Binding a mixed surface on purine-nucleoside phosphorylase

How does a small protein hold a surface where oily side chains lie among charged and polar groups? Covering the oily parts is favorable, but polar groups stripped of water need new partners. That is the problem this site on a Bacillota purine-nucleoside phosphorylase poses for a 65-residue minibinder.

Target sequence: MKNKKCILVSACLLGENCKYNGDNNYNQAVIDFVADKDVLAVCPEVAGRLPVPREPVEILKGRPCDVNGNFYDKEFQVGIDHTLSSLAEKNIDLAILQSRSPSCGVNQIYDGHFSSRKIEGSGLLGKFVAQRSTNLVKKIF

Starting binder: MIVNFTNKSTLDQDLVSDSRLIHEFDEDGNPSYILAKDKDGNDIKVEISKKEDAIAFLKAFDKVR

This is the structural model for those sequences.
């Protein structure tokens, strides 16, 4: 018997208005793909109680920071913990995450200096997703 | 199933034990990546740059058991 696949998705890709500026990253191909799947949609920043709209955030030396030098370590940690708790009860077959996001990004993020320059690196949720194998998914996802 | 991307890279879905990520193509033309592990636990990273590549991956993912 085949189990229905479960997909972790950045909420903004599904049209949720959770970006820092109140916009979304609506993606029809992603929406069509998940229509027959179990979906766990997440925005770790909103789950961590950051407002919409809010100052944009980049990762500076591993810490989430805005252009004014305010750090959001606690808010990001709350959102990540909430997301990981939601994942603990599910087998995630695929994660579809918004690129360059300070929470969801994998492999590429902004440099923390608000310079529009991109560097290799992951957002604070994305790094956990990128590091885990299928055998460890239940503990983290 | 072998997925062929427009940048000539490939991904063999039958050898992948896990697939973790699709990055969207942004307006500046920056690449997106598919990250996975093979059956031996080695990392696989595939760079993709076009929407049709992401769609091809998703369609192939649906066919893997």
């Amino acid at each position: 018997m085949k189990n229905k696949k479960c997909i972790l998705v950045s909420a903004c890709l599904l049209g949720e208005n959770c970006k820092y500026n109140g916009d979304n990253n609506y993606n029809q191909a992603v929406i069509d793909f998940v229509a027959d799947k179990d979906v766990l949609a997440v925005c770790p920043e909103v789950a961590g109680r950051l407002p919409v709209p809010r100052e944009p955030v980049e990762i500076l030396k591993g810490r989430p920071c805005d252009v004014n030098g305010n750090f959001y370590d606690k808010e990001f940690q709350v959102g990540i913990d909430h997301t990981l708790s939601s994942l603990a009860e599910k087998n995630i077959d695929l994660a579809i995450l918004q690129s360059r996001s300070p929470s969801c990004g994998v492999n590429q993020i902004y440099d923390g200096h608000f310079s529009s320059r991109k560097i290799e690196g992951s957002g604070l949720l994305g790094k956990f997703v990128a590091q885990r194998s299928t055998n460890l998914v239940k503990k983290i996802f | 199933m072998i997925v062929n991307f427009t940048n000539k890279s490939t991904l063999d879905q039958d050898l992948v034990s896990d697939s973790r990520l699709i990055h969207e193509f942004d307006e500046d033309g920056n690449p997106s990546y598919i990250l996975a592990k093979d059956k031996d636990g080695n990392d696989i990273k595939v760079e993709i740059s076009k929407k049709e590549d992401a769609i091809a991956f998703l369609k192939a993912f649906d066919k893997v058991r």

All structures and binding changes here are computed, and none is confirmed by measurement. Each variant is built on, and compared with, the best design so far.

Q: How does D62N affect recognition of the target?

A: Predicted recognition suffers, so the edit is dropped. In the binder's helix, Asp62 rests against target Phe33 and forms a salt bridge with target Lys37. Asparagine has a similar shape but no charge, a plausible cause, though the variant cannot be placed reliably.

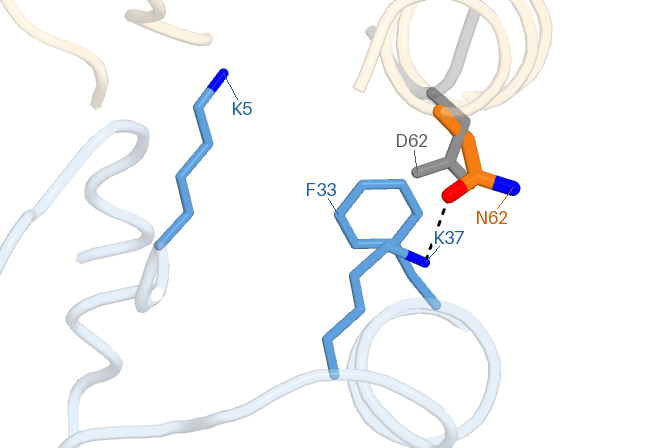
D62N near target Lys5, Phe33 and Lys37, with the old side chain gray, the new one orange and target residues blue. Here and below, any dashes link polar atoms that lie close in one sampled model; some don't hold up in repeat predictions, and the text doesn't count them.

Q: Will the target be bound less tightly after D18A + D62P?

A: Yes, less tightly in the model, and neither edit stays. Binder loop residue Asp18 hydrogen bonds to the backbone of target Thr134, which alanine's side chain cannot do. Proline removes the charge at position 62 and may distort the helix. The new arrangement is uncertain, and either edit could be responsible.

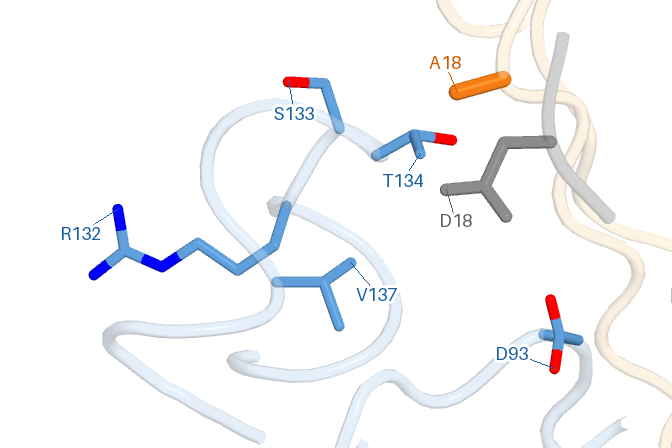
D18A, overlaid on the earlier pose, near target Ser133 and Thr134.

Q: Which direction does binding move with D18M + P31I + Y33V?

A: Downward, by prediction, so all three are left behind. The binder gives up Asp18 and the Tyr33 ring, which lies against target Asn107. Its Pro31 has no lasting target contact but may stiffen a loop. Without a dependable structure, the cause stays open.

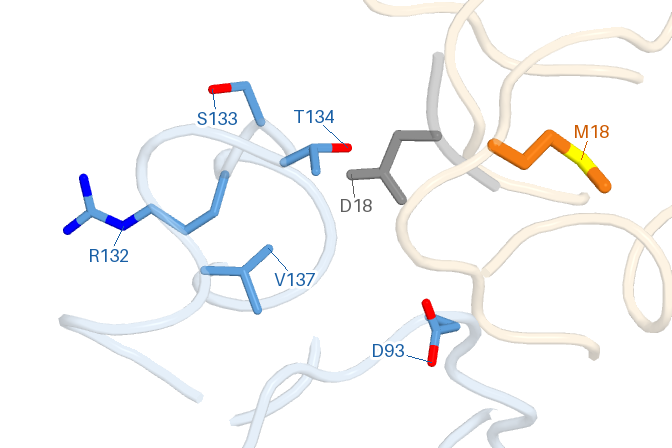
D18M, overlaid on the earlier pose, near target Ser133, Thr134 and Val137.

Q: Does D26S + L58I sacrifice binding strength?

A: Yes, predicted strength is sacrificed, and the pair is discarded. Serine cannot replace the salt bridge from binder Asp26 to target Arg100. Isoleucine branches closer to the backbone than Leu58 and may fit less well between the binder's helix and target Phe33. Both are inferences, since the variant's placement is unclear.

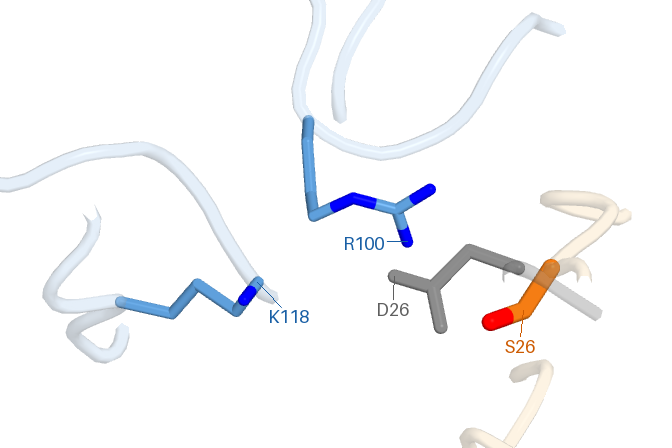
D26S, overlaid on the earlier pose, near target Arg100 and Lys118.

Q: Does E24D + F61T cost us anything in binding?

A: Yes, some modelled binding is lost, so neither is kept. Binder Glu24 only brushes the target, whereas Phe61 nestles against target Lys5, Phe33, Asp93 and Leu94. Small, polar threonine probably cannot cover that patch, but no trustworthy complex emerges and the edits are not separated.

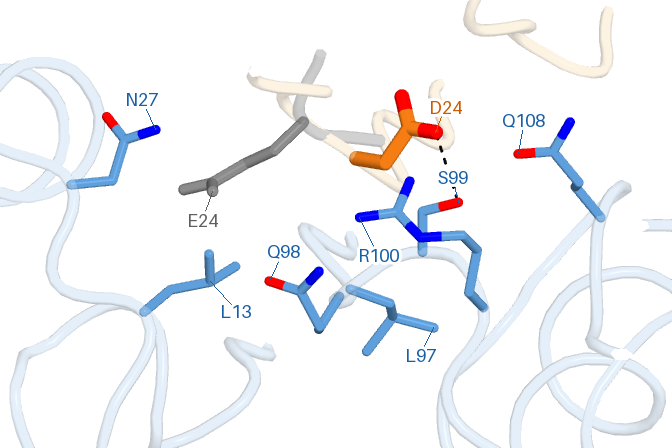
E24D near target Gln98, Ser99 and Arg100.

Q: What does E24L + F57R do to recognition?

A: Recognition is expected to suffer, and the starting design stands. Leucine removes a charge from a binder strand, while arginine adds one where binder Phe57 meets target Leu94. A charge probably suits that oily neighbor poorly, though the new contacts are unresolved.

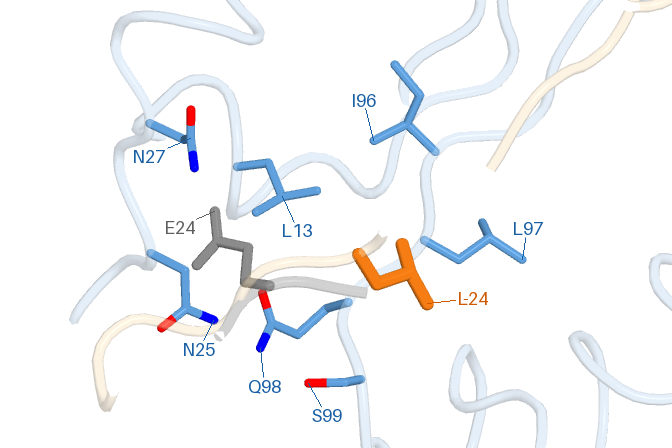
E24L, overlaid on the earlier pose, near target Leu97, Gln98 and Ser99.

Q: Will the target be held less tightly after S17M + R20E + F61V?

A: Yes, the predicted hold is looser, and the set is dropped. In a binder loop, Ser17 grazes target Thr134 and Arg20 leans on target Ser133. The variant enlarges the first, reverses the second's charge and removes the Phe61 ring. Any of these might matter, and where the binder now sits is unclear.

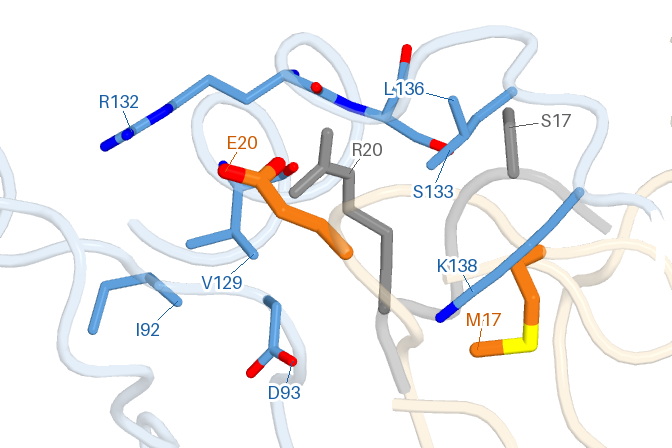
R20E and S17M near target Asp93, Arg132 and Ser133.

Q: Which way does binding move with R20A + H23L?

A: Sharply upward in the prediction, making this the best design so far. Binder His23 hardly reaches target Leu97, but Leu23 makes backbone hydrogen bonds with both Ala95 and Leu97, pairing strand with strand. As the binder shifts, its Ile22 meets target Leu97, its Phe25 backbone bonds to Gln98, and its Glu27 forms a salt bridge with Arg100. Binder Ala20 only skims target Ser133 and Val137. Better strand pairing is a likely explanation, although this variant cannot divide the credit.

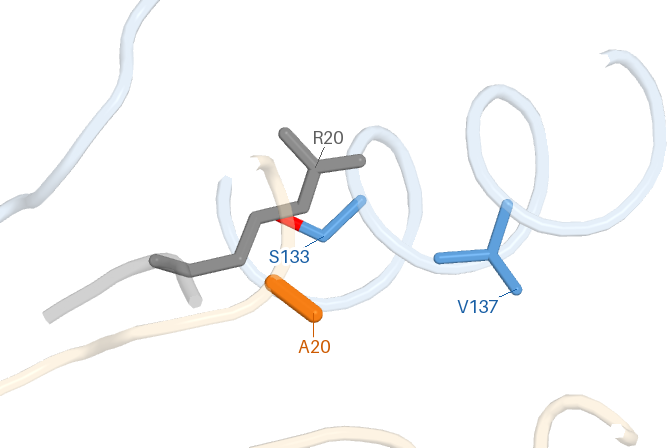
R20A near target Ser133 and Val137, with the old binder overlaid on the new pose.

Q: Does E24P + K37E sacrifice strength?

A: Yes, a great deal of predicted strength, so both are rejected. Binder Glu24 lies against target Ser99 and Val106 and bonds to the Val106 backbone, whereas proline merely grazes Leu97 and Ser99. Binder position 37 is peripheral with either charge. The shifted binder gains a backbone bond to target Asp93 but loses its Ile22 contact with Leu97 and its Lys45 bond to Asn107.

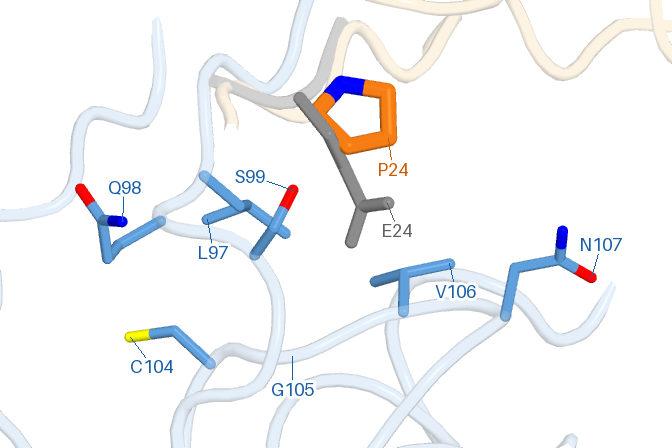
E24P near target Leu97, Ser99 and Val106.

Q: Does K45R + L58Q cost any binding?

A: Yes, computed binding falls, and neither edit is retained. Arginine does not keep the hydrogen bond from binder Lys45 to target Asn107. Polar glutamine gives up Leu58's oily contact with target Phe33 and scarcely reaches Ala29. The binder moves, gaining contacts at target Asp93 and Leu94 that apparently cannot offset these losses and others at Leu97 and Val106.

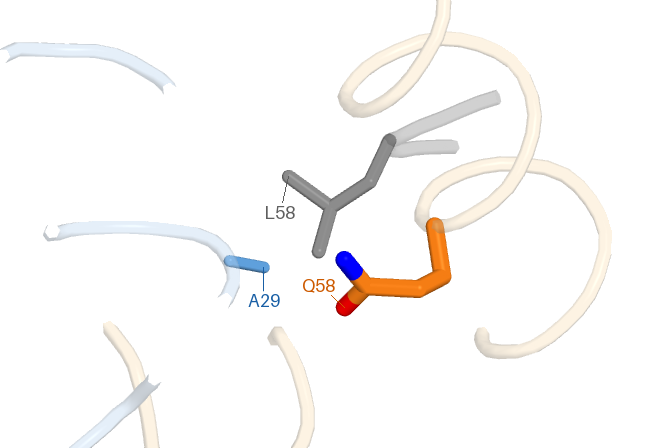
L58Q near target Ala29, with the old binder overlaid on the new pose.

Q: How does recognition respond to L23I + F25L + S32V?

A: It suffers badly in the model, and none of the three stays. Binder Phe25 spans target Leu13, Asn27, Val30 and Ile96, while the smaller leucine reaches only Leu13 and Ile96. Although the binder shifts, Ile23 keeps the backbone pairing and adds contact with target Leu94, and position 32 still just brushes Ser99. Lost aromatic coverage is a reasonable suspect, but is not tested alone.

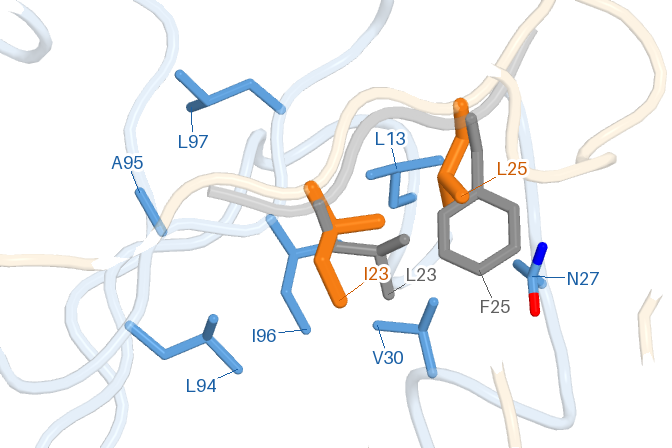
F25L and L23I near target Leu13, Asn27, Val30, Leu94 and Ile96.

Q: Will the target be bound less tightly after E24P alone?

A: Yes, far less tightly by prediction, so Glu24 stays. This edit needs no help from K37E to do harm. No reliable structure results, but proline cannot reproduce glutamate's reach to target Val106, and its ring and missing backbone NH probably disturb the pairing strand.

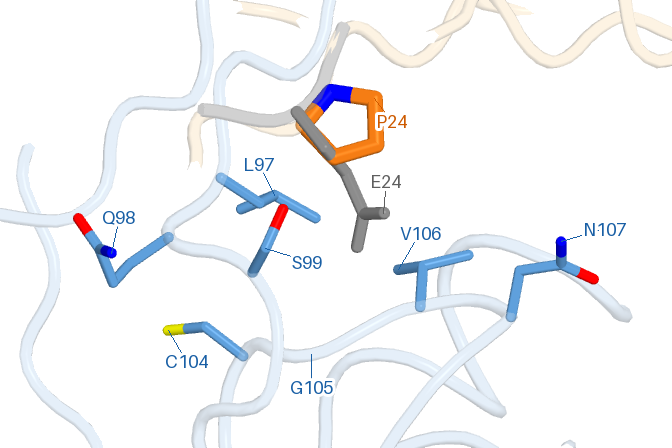
E24P near target Ser99, Val106 and Asn107.

Q: Which direction does binding take with A20R?

A: Upward, as computed, and the edit is kept. Where alanine makes only glancing contact, the restored Arg20 lies against target Ala130. The binder resettles, its Glu24 bonds to the backbone of target Asn107, and its Arg65 takes over backbone bonding to target Lys5 from Phe61, Asp62 and Val64. Only H23L now differs from the start, so that edit accounts for the earlier gain.

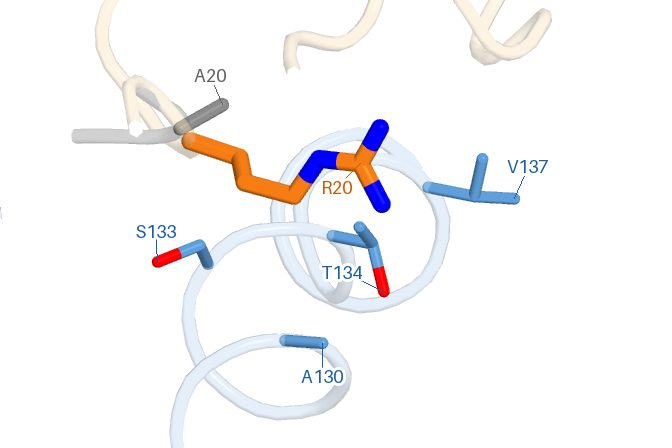
A20R near target Ala130, Ser133 and Val137.

Q: Does R20L + L21I sacrifice binding strength?

A: No, predicted strength is roughly preserved, and the best design so far is unchanged. Binder Leu20 trades target Ala130 for a broader patch including Ile92, Leu94 and Arg132. Ile21, like leucine, touches target Leu94 and pairs with Ala95. Losses elsewhere, including binder Phe25's contact with target Leu13, may cancel the added packing.

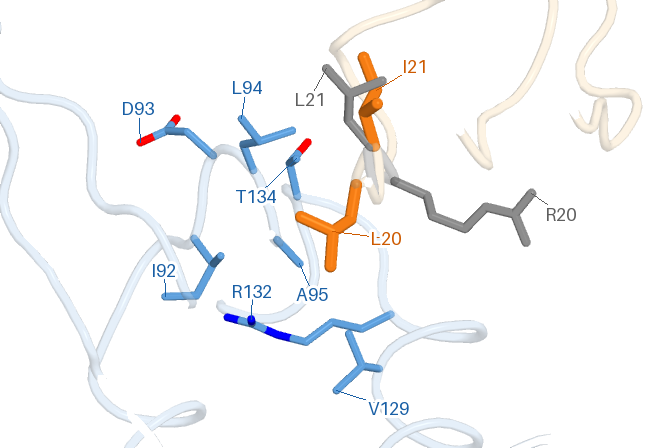
R20L and L21I near target Ile92, Leu94, Ala95 and Arg132.

Q: Does L21I + I22V + S32D cost us anything?

A: No, it gains predicted binding, and all three carry forward. Binder Ser32 scarcely meets target Ser99, but Asp32 hydrogen bonds to it and forms a salt bridge with Arg100. Ile21 adds backbone pairing with target Asp93, while Val22 keeps target Leu97 and Val106 and swaps Val129 for Ala130. The new charge pair is an appealing explanation, though no edit is isolated.

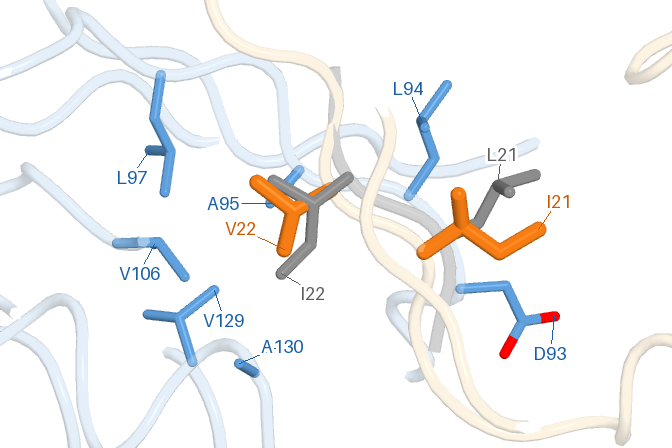
I22V and L21I near target Asp93, Leu94, Leu97 and Val106.

Q: What is the effect of K8G + Y33V on recognition?

A: Modelled recognition improves, and both edits are kept. Binder position 8 has no persistent target contact before or after, and Val33 rests on target Asn107 as tyrosine does. Binder Glu24 gains contact with target Leu97, while Arg20 lets go of Ile92 and Asp93. These contacts do not clearly explain the gain. Y33V also appears in an earlier losing set, a reminder that a group's result need not apply to each member.

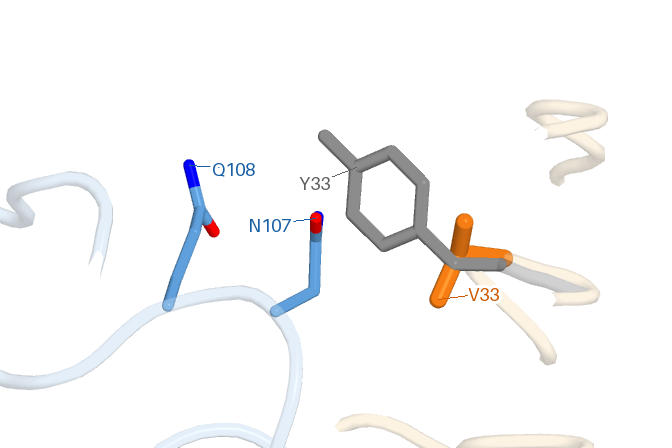
Y33V near target Asn107 and Gln108.

Q: Will the target be held less tightly after R20S + L23Y?

A: Yes, the expected hold is much weaker, so the pair is dropped. Binder Arg20 by now lies against target Val137 and Phe141, and serine keeps neither contact. Tyr23 preserves the backbone pairing and Val22 gains packing, but binder Phe25 loses target Leu13. The shorter loop side chain, the bulkier strand residue, or both may be responsible.

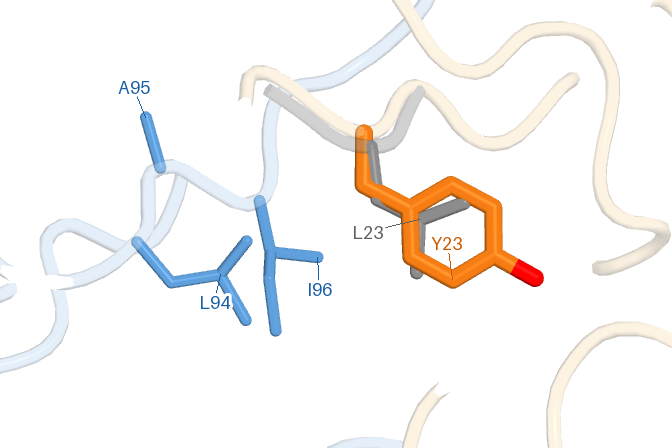
L23Y near target Leu94, Ala95 and Ile96.

The best design overall carries K8G + L21I + I22V + H23L + S32D + Y33V. It is predicted to bind far better than the start, with a confidently modelled interface.

Final binder: MIVNFTNGSTLDQDLVSDSRIVLEFDEDGNPDVILAKDKDGNDIKVEISKKEDAIAFLKAFDKVR

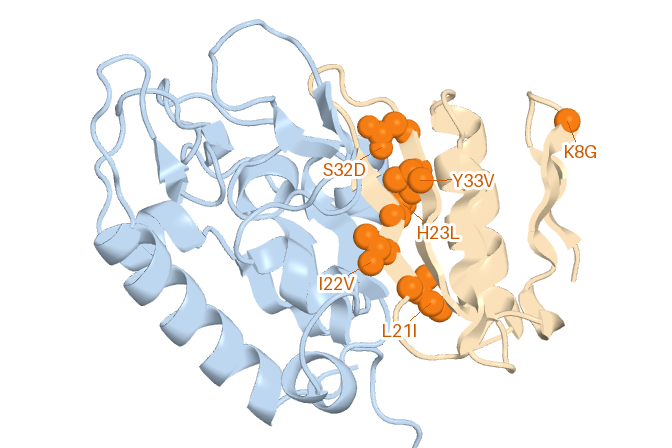
The whole final complex, with the target pale blue, the binder pale orange and side chains that differ from the start as orange spheres.

The predictions favor a binder strand whose positions 21, 23 and 25 pair with the backbone of target Ala95, Leu97 and Ser99. Isoleucine or leucine serves at 21. Leucine is strongly preferred to histidine at 23, while isoleucine and tyrosine appear there only in losing combinations despite pairing, so backbone bonds alone are not enough. Glutamate at 24 reaches the target's Val106 and Asn107 backbone, and phenylalanine at 25 covers the patch around target Leu13 and Ile96.

Around that strand, the favored binder keeps hydrophobic Phe57, Leu58 and Phe61 against target Phe33 and Leu94. Its acids face the target's bases: Glu27 and Asp32 meet Arg100, and Asp62 meets Lys37. It also has a long side chain such as arginine at 20, and Lys45 bonded to target Asn107. The clearest things to avoid are proline at 24, alanine at 20 and loss of the charge at 62. Combined edits also argue, less directly, against shrinking the rings at 25 and 61 or putting polar residues on the helix's oily face.